Antibody recognition of a Synechococcus DUF1257 protein

The DUF1257 domain-containing protein from an unclassified Synechococcus posed a problem of mixed chemistry. Across a site built largely from strands, acidic, basic and hydroxyl-bearing side chains lay close to hydrophobic ones, so a binder had to cover nonpolar surface while compensating polar groups for the water they lost. All structures and effects described here came from computation, not from experiment.

The target sequence was: MSHLSILPTVFTDLECLVQALCDEGFSVERSTVLQGFADDSHAVDVLAFQGSAMPLGWTQREDGTIVVHGDIQRISRQPGLEQRLQRVTRRYALLHAMNEVRLGGMGSAELILQTN

The starting antibody Fv was: VH: EVQLVESGGGLVQPGGSLRLSCAASGFTFSDYSMNWVRQAPGKGLEWVGEIRSKPLNYTTHYAESVKGRFTISRDDSKNSLYLQMNSLKTEDTAVYYCARNPRRIYTFDGILDDNDPWGQGTTVTVSS VL: DIVMTQTPLSLSVTPGQPASISCKSSQSRLLKSFQYRINWVLQKPGQSPQRLIYEASNRDSGVPDRFSGSGSGTDFTLKISRVEAEDVGVYYCMQSIPPSTFGQGTKLEIK

Predicted structure:
């Protein structure tokens, strides 16, 4: 029998998280229920899934920090999921940094993308 | 065109059972979560329950007033949604509608914008 | 269960005038993205319900642009900029986080 766990993350911006998840190939639903085993369920701000992989959820606390919800036993057995989540974290960091520059009015701050 | 057609309503005595159906067409049924909503005579709308799409493993949720008595199921190969109603009570008397949840999957082009019709409803009357 | 409270419950409007319906959620500690689960539904006399607004502010296909939705947190509003005779019916706000709940409904009539 497995249960949903709640773990800290480095994320603080739900919109950047949603965009990062979509950019890395996840399907995203907002403000829904992450269903665990039997009656074990969590309301989450963001639900993400890809193919038949076990869904993950995120909630933002009152202090602005974002925590992840997931069935850790099932997640640990999903091939490639950790690598995809690492890509999400890197994509999030880029999107968040770009938003900080735009909102802060720092027109002199530039992010150089290696796409040239 | 998206269409939803409910059927199976009728008159039943308290304690009885009834099975409602909703035939769907005009969209990829398996991609969508589906709802049942009811309306008692002269009253407002009341959510009955949902069944999630195939990618979310067909999980179900129910209003407390029907939990344990009603079961939502679907057959994606027949584009059909079902509501099995057991241990019926007079307060279950209503018009029952099926409705599709909006697709909430984000893409590079933004949120998919679907119209989401409701069916015409089927009437269930629970009376001695 | 999240209670959705609509005001007013009845509204009588002269054609061409604006109308506004408020919907408030009982849940003070909400998911930050609660607005994505807010819908507005219209039931015209003798008809099935039809969705007008999804995700608090997005009009469904075919809905006239005189309808607009707004709001965040626990407070949501549907506005009709110029009421027409075809707009009569009962308007419901709805939240779709299971268990989903509807407001009591607001009956719009032409005066």
């Amino acid at each position: 029998m497995s249960h949903l766990s709640i773990l800290p993350t480095v994320f603080t911006d739900l919109e950047c998280l949603v965009q990062a998840l979509c950019d890395e190939g996840f399907s995203v639903e907002r403000s829904t229920v992450l269903q665990g085993f039997a009656d074990d369920s969590h309301a989450v701000d963001v639900l993400a899934f890809q193919g038949s992989a076990m869904p993950l959820g995120w909630t933002q606390r009152e202090d602005g920090t974002i925590v992840v919800h997931g069935d850790i036993q099932r997640i640990s057995r999903q091939p490639g999921l950790e690598q995809r989540l690492q890509r999400v974290t890197r994509r999030y960091a880029l999107l968040h940094a770009m938003n900080e520059v735009r909102l802060g009015g720092m027109g002199s701050a530039e992010l150089i993308l290696q796409t040239n | 065109e998206v269409q939803l057609v409910e059927s199976g309503g009728g008159l039943v005595q308290p304690g009885g059972s009834l099975r409602l159906s909703c035939a769907a067409s005009g969209f990829t049924f398996s991609d969508y979560s589906m709802n049942w909503v009811r309306q008692a005579p002269g009253k407002g709308l009341e959510w009955v329950g949902e069944i999630r799409s195939k990618p979310l493993n067909y999980t179900t949720h129910y209003a407390e007033s029907v939990k344990g008595r009603f079961t939502i199921s679907r057959d994606d190969s027949k584009n059909s949604l079902y509501l099995q109603m057991n241990s019926l009570k007079t307060e279950d008397t209503a018009v029952y509608y099926c409705a599709r949840n909006p697709r909430r999957i984000y893409t590079f082009d933004g949120i998919l914008d679907d119209n989401d019709p409701w069916g015409q409803g089927t009437t269930v009357t629970v009376s001695s | 269960d999240i209670v959705m409270t609509q005001t007013p419950l009845s509204l009588s409007v002269t054609p061409g005038q604006p109308a506004s319906i408020s919907c408030k959620s009982s849940q003070s500690r909400l998911l930050k993205s609660f607005q994505y689960r807010i819908n507005w539904v219209l039931q015209k006399p003798g008809q099935s319900p039809q969705r007008l607004i999804y995700e608090a502010s997005n009009r469904d296909s075919g809905v006239p642009d005189r309808f607009s939705g707004s709001g965040s947190g626990t407070d949501f509003t549907l506005k009709i900029s110029r009421v027409e005779a075809e707009d009569v019916g009962v308007y419901y706000c709805m939240q779709s986080i299971p268990p989903s709940t509807f407001g009591q409904g607001t009956k719009l009539e032409i005066k």

Numbering runs sequentially along each chain. Antibody residues are marked HC (heavy chain) or LC (light chain), and unmarked residues belong to the target. Each design was compared with the incumbent, the best so far, initially the starting Fv.

The first design, LC L31Y + LC F34N, was a far poorer predicted binder. LC L31 had rested against S31, A43, V44 and D45, while the backbone of LC F34 hydrogen-bonded to S31. The variant could not be placed reliably on the target. Tyrosine may have been too bulky for the leucine's niche, but either edit could have been responsible.

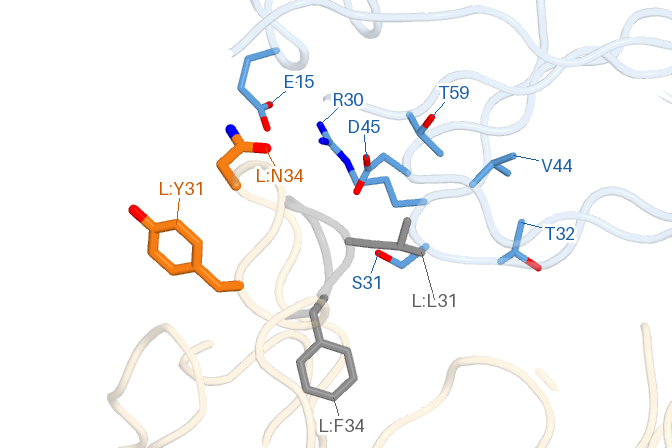
LC L31Y + LC F34N overlaid on the incumbent's pose near S31, V44 and D45, with old side chains gray, new ones orange and target residues blue. The close-ups each come from a single predicted structure, whose polar contacts are dashed; only those that persist from model to model count as bonds in the text.

HC L56N + LC I97L came out far behind in the prediction. HC L56 had covered L47 and F49, and LC I97 had touched S31. No dependable binding geometry emerged. A polar amide would plausibly suit that hydrophobic patch poorly, although its effect was not separated from that of the light-chain edit.

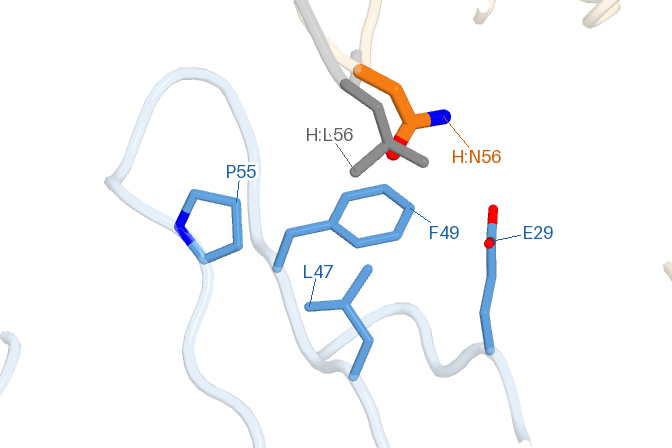
HC L56N overlaid on the incumbent's pose beside L47 and F49.

With HC R52S, predicted binding was essentially unchanged, and the incumbent stayed. Serine gave up the arginine's salt bridge to E29 and hydrogen bond to T32, and some packing elsewhere was lost. However, HC R103 now paired with E29, which may have compensated by supplying another positive charge.

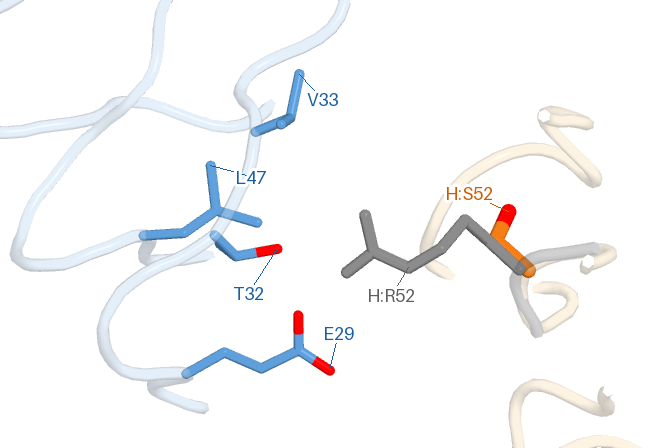
HC R52S with E29 and T32.

HC I105Q + LC I97H greatly improved predicted binding and became the incumbent. HC I105 had leaned on S27, whereas the glutamine found no lasting partner. At LC 97, in CDR-L3, simple packing against S31 gave way to hydrogen bonds with its backbone and side chain, plus packing on both S31 and T32. Neighbouring LC P98 also reached T32. The imidazole seemed well matched to this polar stretch, though the pair alone could not establish credit.

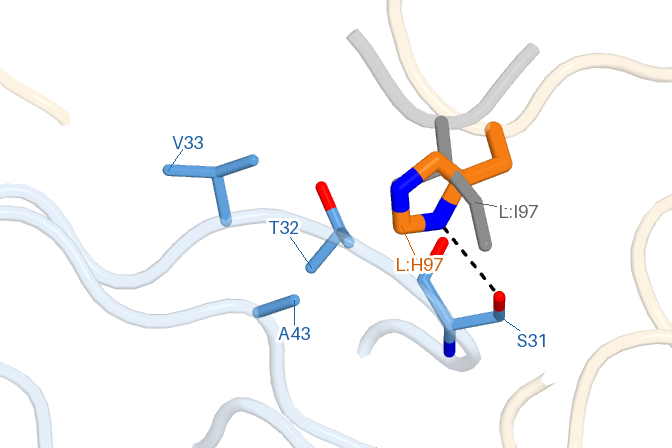
LC I97H with S31 and T32.

HC R52V + LC H97S was predicted to be strongly deleterious. In the incumbent, HC R52 had paired with E29 and hydrogen-bonded to the V33 backbone, while LC H97 engaged S31 and T32. The variant yielded no trustworthy model of the complex. Valine could not supply the charge, and serine probably lacked the histidine's reach.

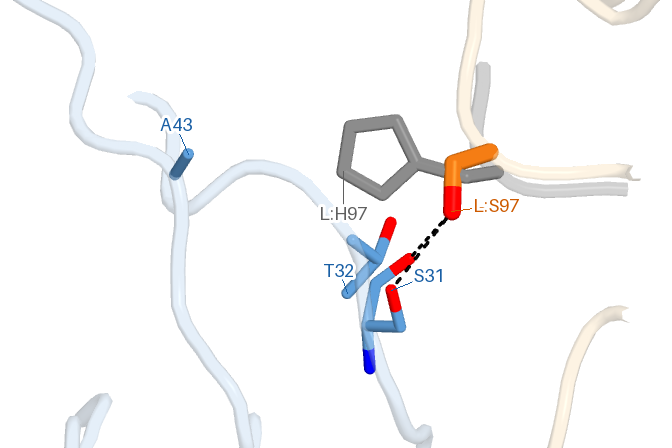
LC H97S with S31, T32 and A43.

HC F108D + LC Y36K was expected to hurt badly. HC F108 had only grazed Q19, but LC Y36 had hydrogen-bonded to E15 and lain against R30. A lysine next to that arginine might have been repelled, but with the variant's position uncertain, the cause stayed unresolved.

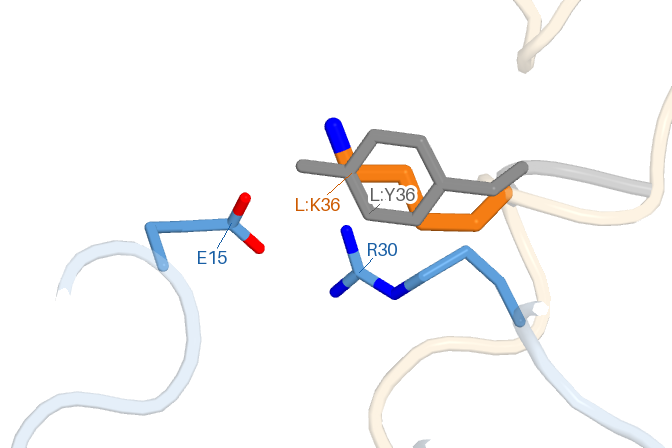
LC Y36K overlaid on the incumbent's pose near E15 and R30.

The single reversion LC H97I sharply reduced predicted binding. Isoleucine still touched S31 but lost the hydrogen bonds to it, and neither it nor LC P98 packed on T32. Because HC Q105 was retained, this comparison isolated the histidine's value and suggested that covering S31 was worth less than also satisfying its polar groups.

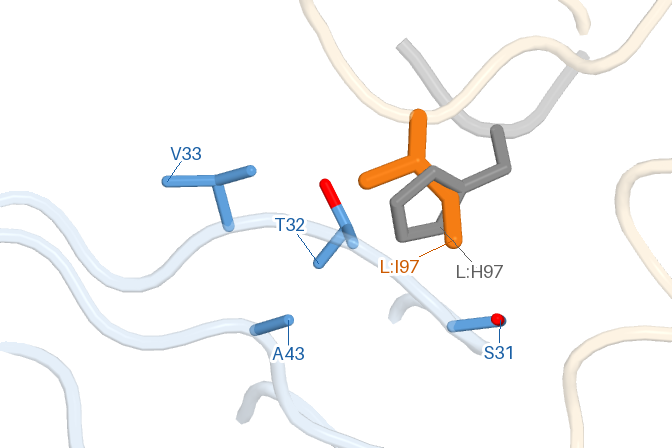
LC H97I with S31 and T32.

HC L56H + LC Y36D came out behind in the prediction. HC L56 had spanned target residues L47, F49 and P55; histidine kept only L47 and added a hydrogen bond to E29. LC D36 lost the tyrosine's link to E15 but formed a salt bridge with R30 and a hydrogen bond to S31. The antibody shifted, and LC L31 left A43, V44 and D45. The new polar contacts apparently did not repay the lost packing.

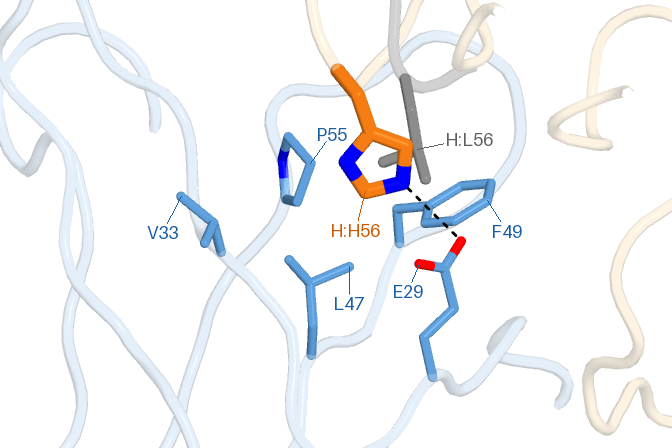
HC L56H with E29, L47 and F49.

LC S33K + LC Y36N made a much poorer predicted binder. Small LC S33 had nestled among R30, S31 and D45, hydrogen-bonding to R30 and the D45 backbone, while LC Y36 reached E15. No convincing arrangement was found for the variant. Lysine may have crowded the serine's space, and asparagine may have fallen short of E15.

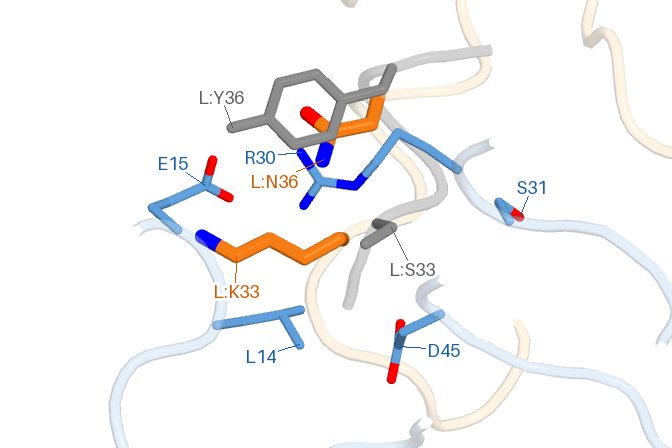
LC S33K + LC Y36N overlaid on the incumbent's pose near E15, R30 and D45.

HC S53I was predicted to be beneficial and was carried forward. The serine, in CDR-H2, had made no persistent contact with the target, whereas isoleucine reached F49. The branched hydrocarbon probably helped by shielding more of the aromatic ring from water, extending the patch already covered by HC L56.

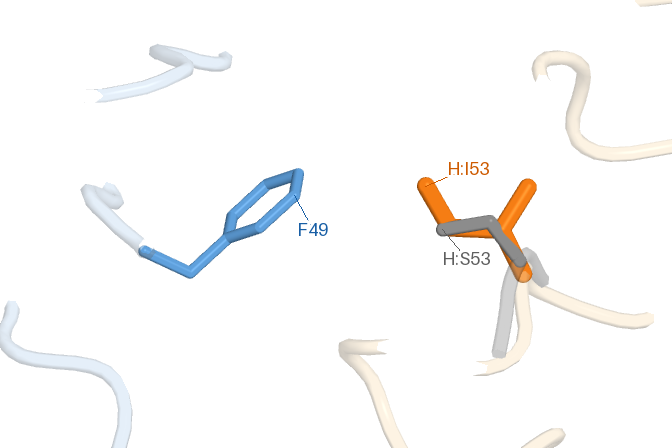
HC S53I with F49.

Repeated on this new incumbent, LC H97I was again expected to hurt, though less severely. Hydrogen bonding to S31 and packing on T32 once more gave way to packing on S31 alone. Contacts gained elsewhere, including a hydrogen bond from HC R52 to T32, may have softened the loss.

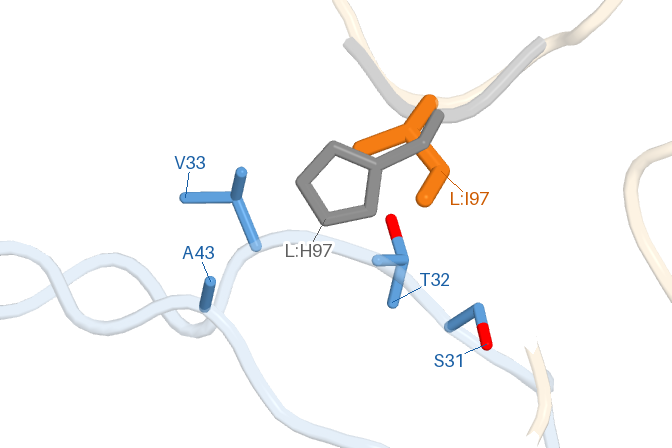
LC H97I with S31, T32, V33 and A43.

With LC S33N, predicted binding was greatly reduced. Asparagine lost the serine's hydrogen bonds to R30 and D45 and merely brushed L14, E15, R30 and S31. The hydrogen bonds from LC Y36 to E15 and from LC H97 to the S31 side chain also disappeared. Even a modestly larger polar group thus seemed to unsettle the surrounding network.

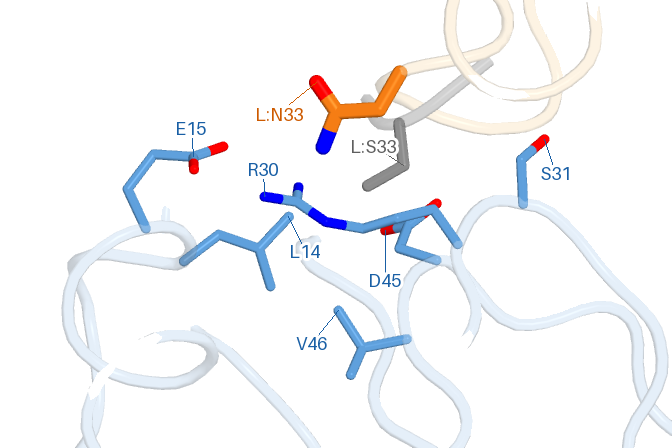
LC S33N with R30, S31 and D45.

HC R52W fell far behind in the prediction. It removed the arginine that had engaged E29 and V33, and the complex could no longer be modelled with confidence. Since serine had been tolerated here in the starting Fv, the indole's bulk was a likelier cause than lost charge alone, although the backgrounds differed.

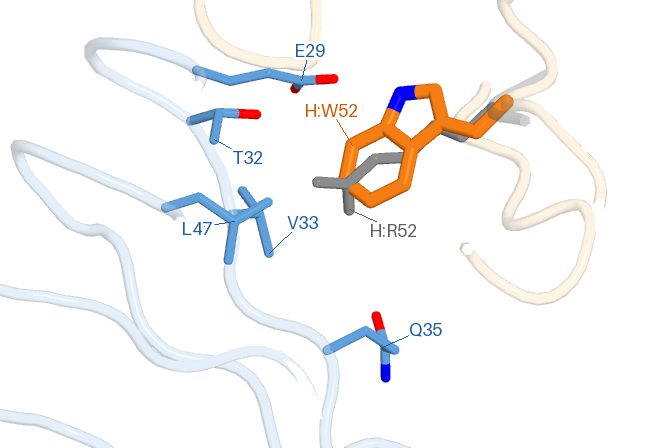
HC R52W overlaid on the incumbent's pose near E29, T32 and V33.

HC Q105I + LC R37A was a better predicted binder and became the incumbent. Unlike the glutamine, the restored HC I105 packed against E29 and F49. LC R37 had formed a salt bridge with E29 and hydrogen bonds to T32 and the backbone of R30 and S31, whereas alanine scarcely reached S31. HC R103 took over the bonds to E29 and T32, and HC R52 also bonded to T32, while HC Y106 lost some packing and LC S33 its bond to R30. The handover may have made LC R37 dispensable, but neither edit was tested alone.

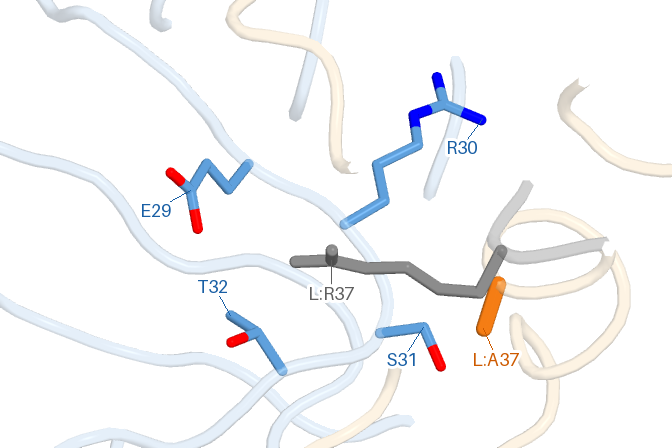
LC R37A with E29, R30, S31 and T32.

LC A37H was predicted to be highly deleterious. Where alanine had made little contact, histidine packed against R30 and S31 and hydrogen-bonded to both. HC I105 lost its contact with E29, which gained a salt bridge to HC R52. These contacts did not explain so large a setback.

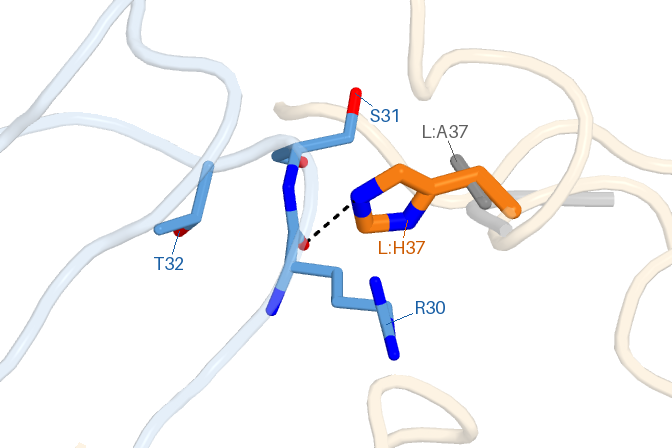
LC A37H with R30, S31 and T32.

The best design overall carried HC S53I + LC R37A + LC I97H, with HC 105 back at its original isoleucine. It came out far ahead of the starting Fv in the prediction, with a confidently modelled interface.

Its sequence was: VH: EVQLVESGGGLVQPGGSLRLSCAASGFTFSDYSMNWVRQAPGKGLEWVGEIRIKPLNYTTHYAESVKGRFTISRDDSKNSLYLQMNSLKTEDTAVYYCARNPRRIYTFDGILDDNDPWGQGTTVTVSS VL: DIVMTQTPLSLSVTPGQPASISCKSSQSRLLKSFQYAINWVLQKPGQSPQRLIYEASNRDSGVPDRFSGSGSGTDFTLKISRVEAEDVGVYYCMQSHPPSTFGQGTKLEIK

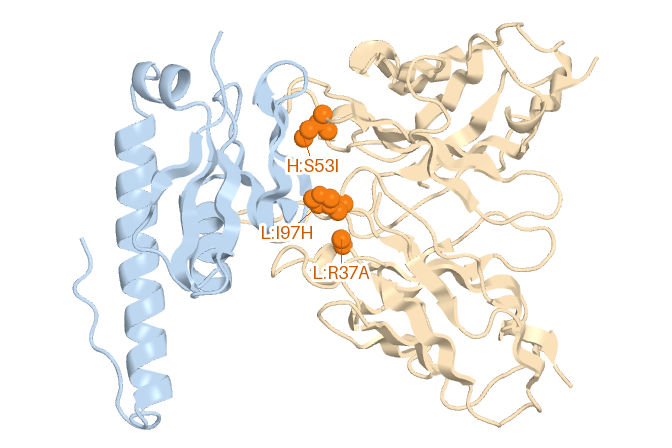
The final complex, with the target pale blue, the binder pale orange and side chains that differ from the start as orange spheres.

Taken together, the predictions favored a binder that met each part of the site in kind. The hydrophobic patch around L47 and F49 was best served by aliphatic side chains: isoleucine at HC 53 and, on the evidence of paired edits only, leucine at HC 56 and isoleucine at HC 105. The polar region favored histidine at LC 97 to bond with S31, and a small serine at LC 33 against D45. The best model also kept leucine at LC 31 over A43 to D45, tyrosine at LC 36 against E15 and R30, and an arginine partner for E29, supplied by HC R103 when LC 37 was alanine. The predictions disfavored tryptophan at HC 52, larger side chains at LC 33, isoleucine at LC 97 and histidine at LC 37, even though that histidine added hydrogen bonds.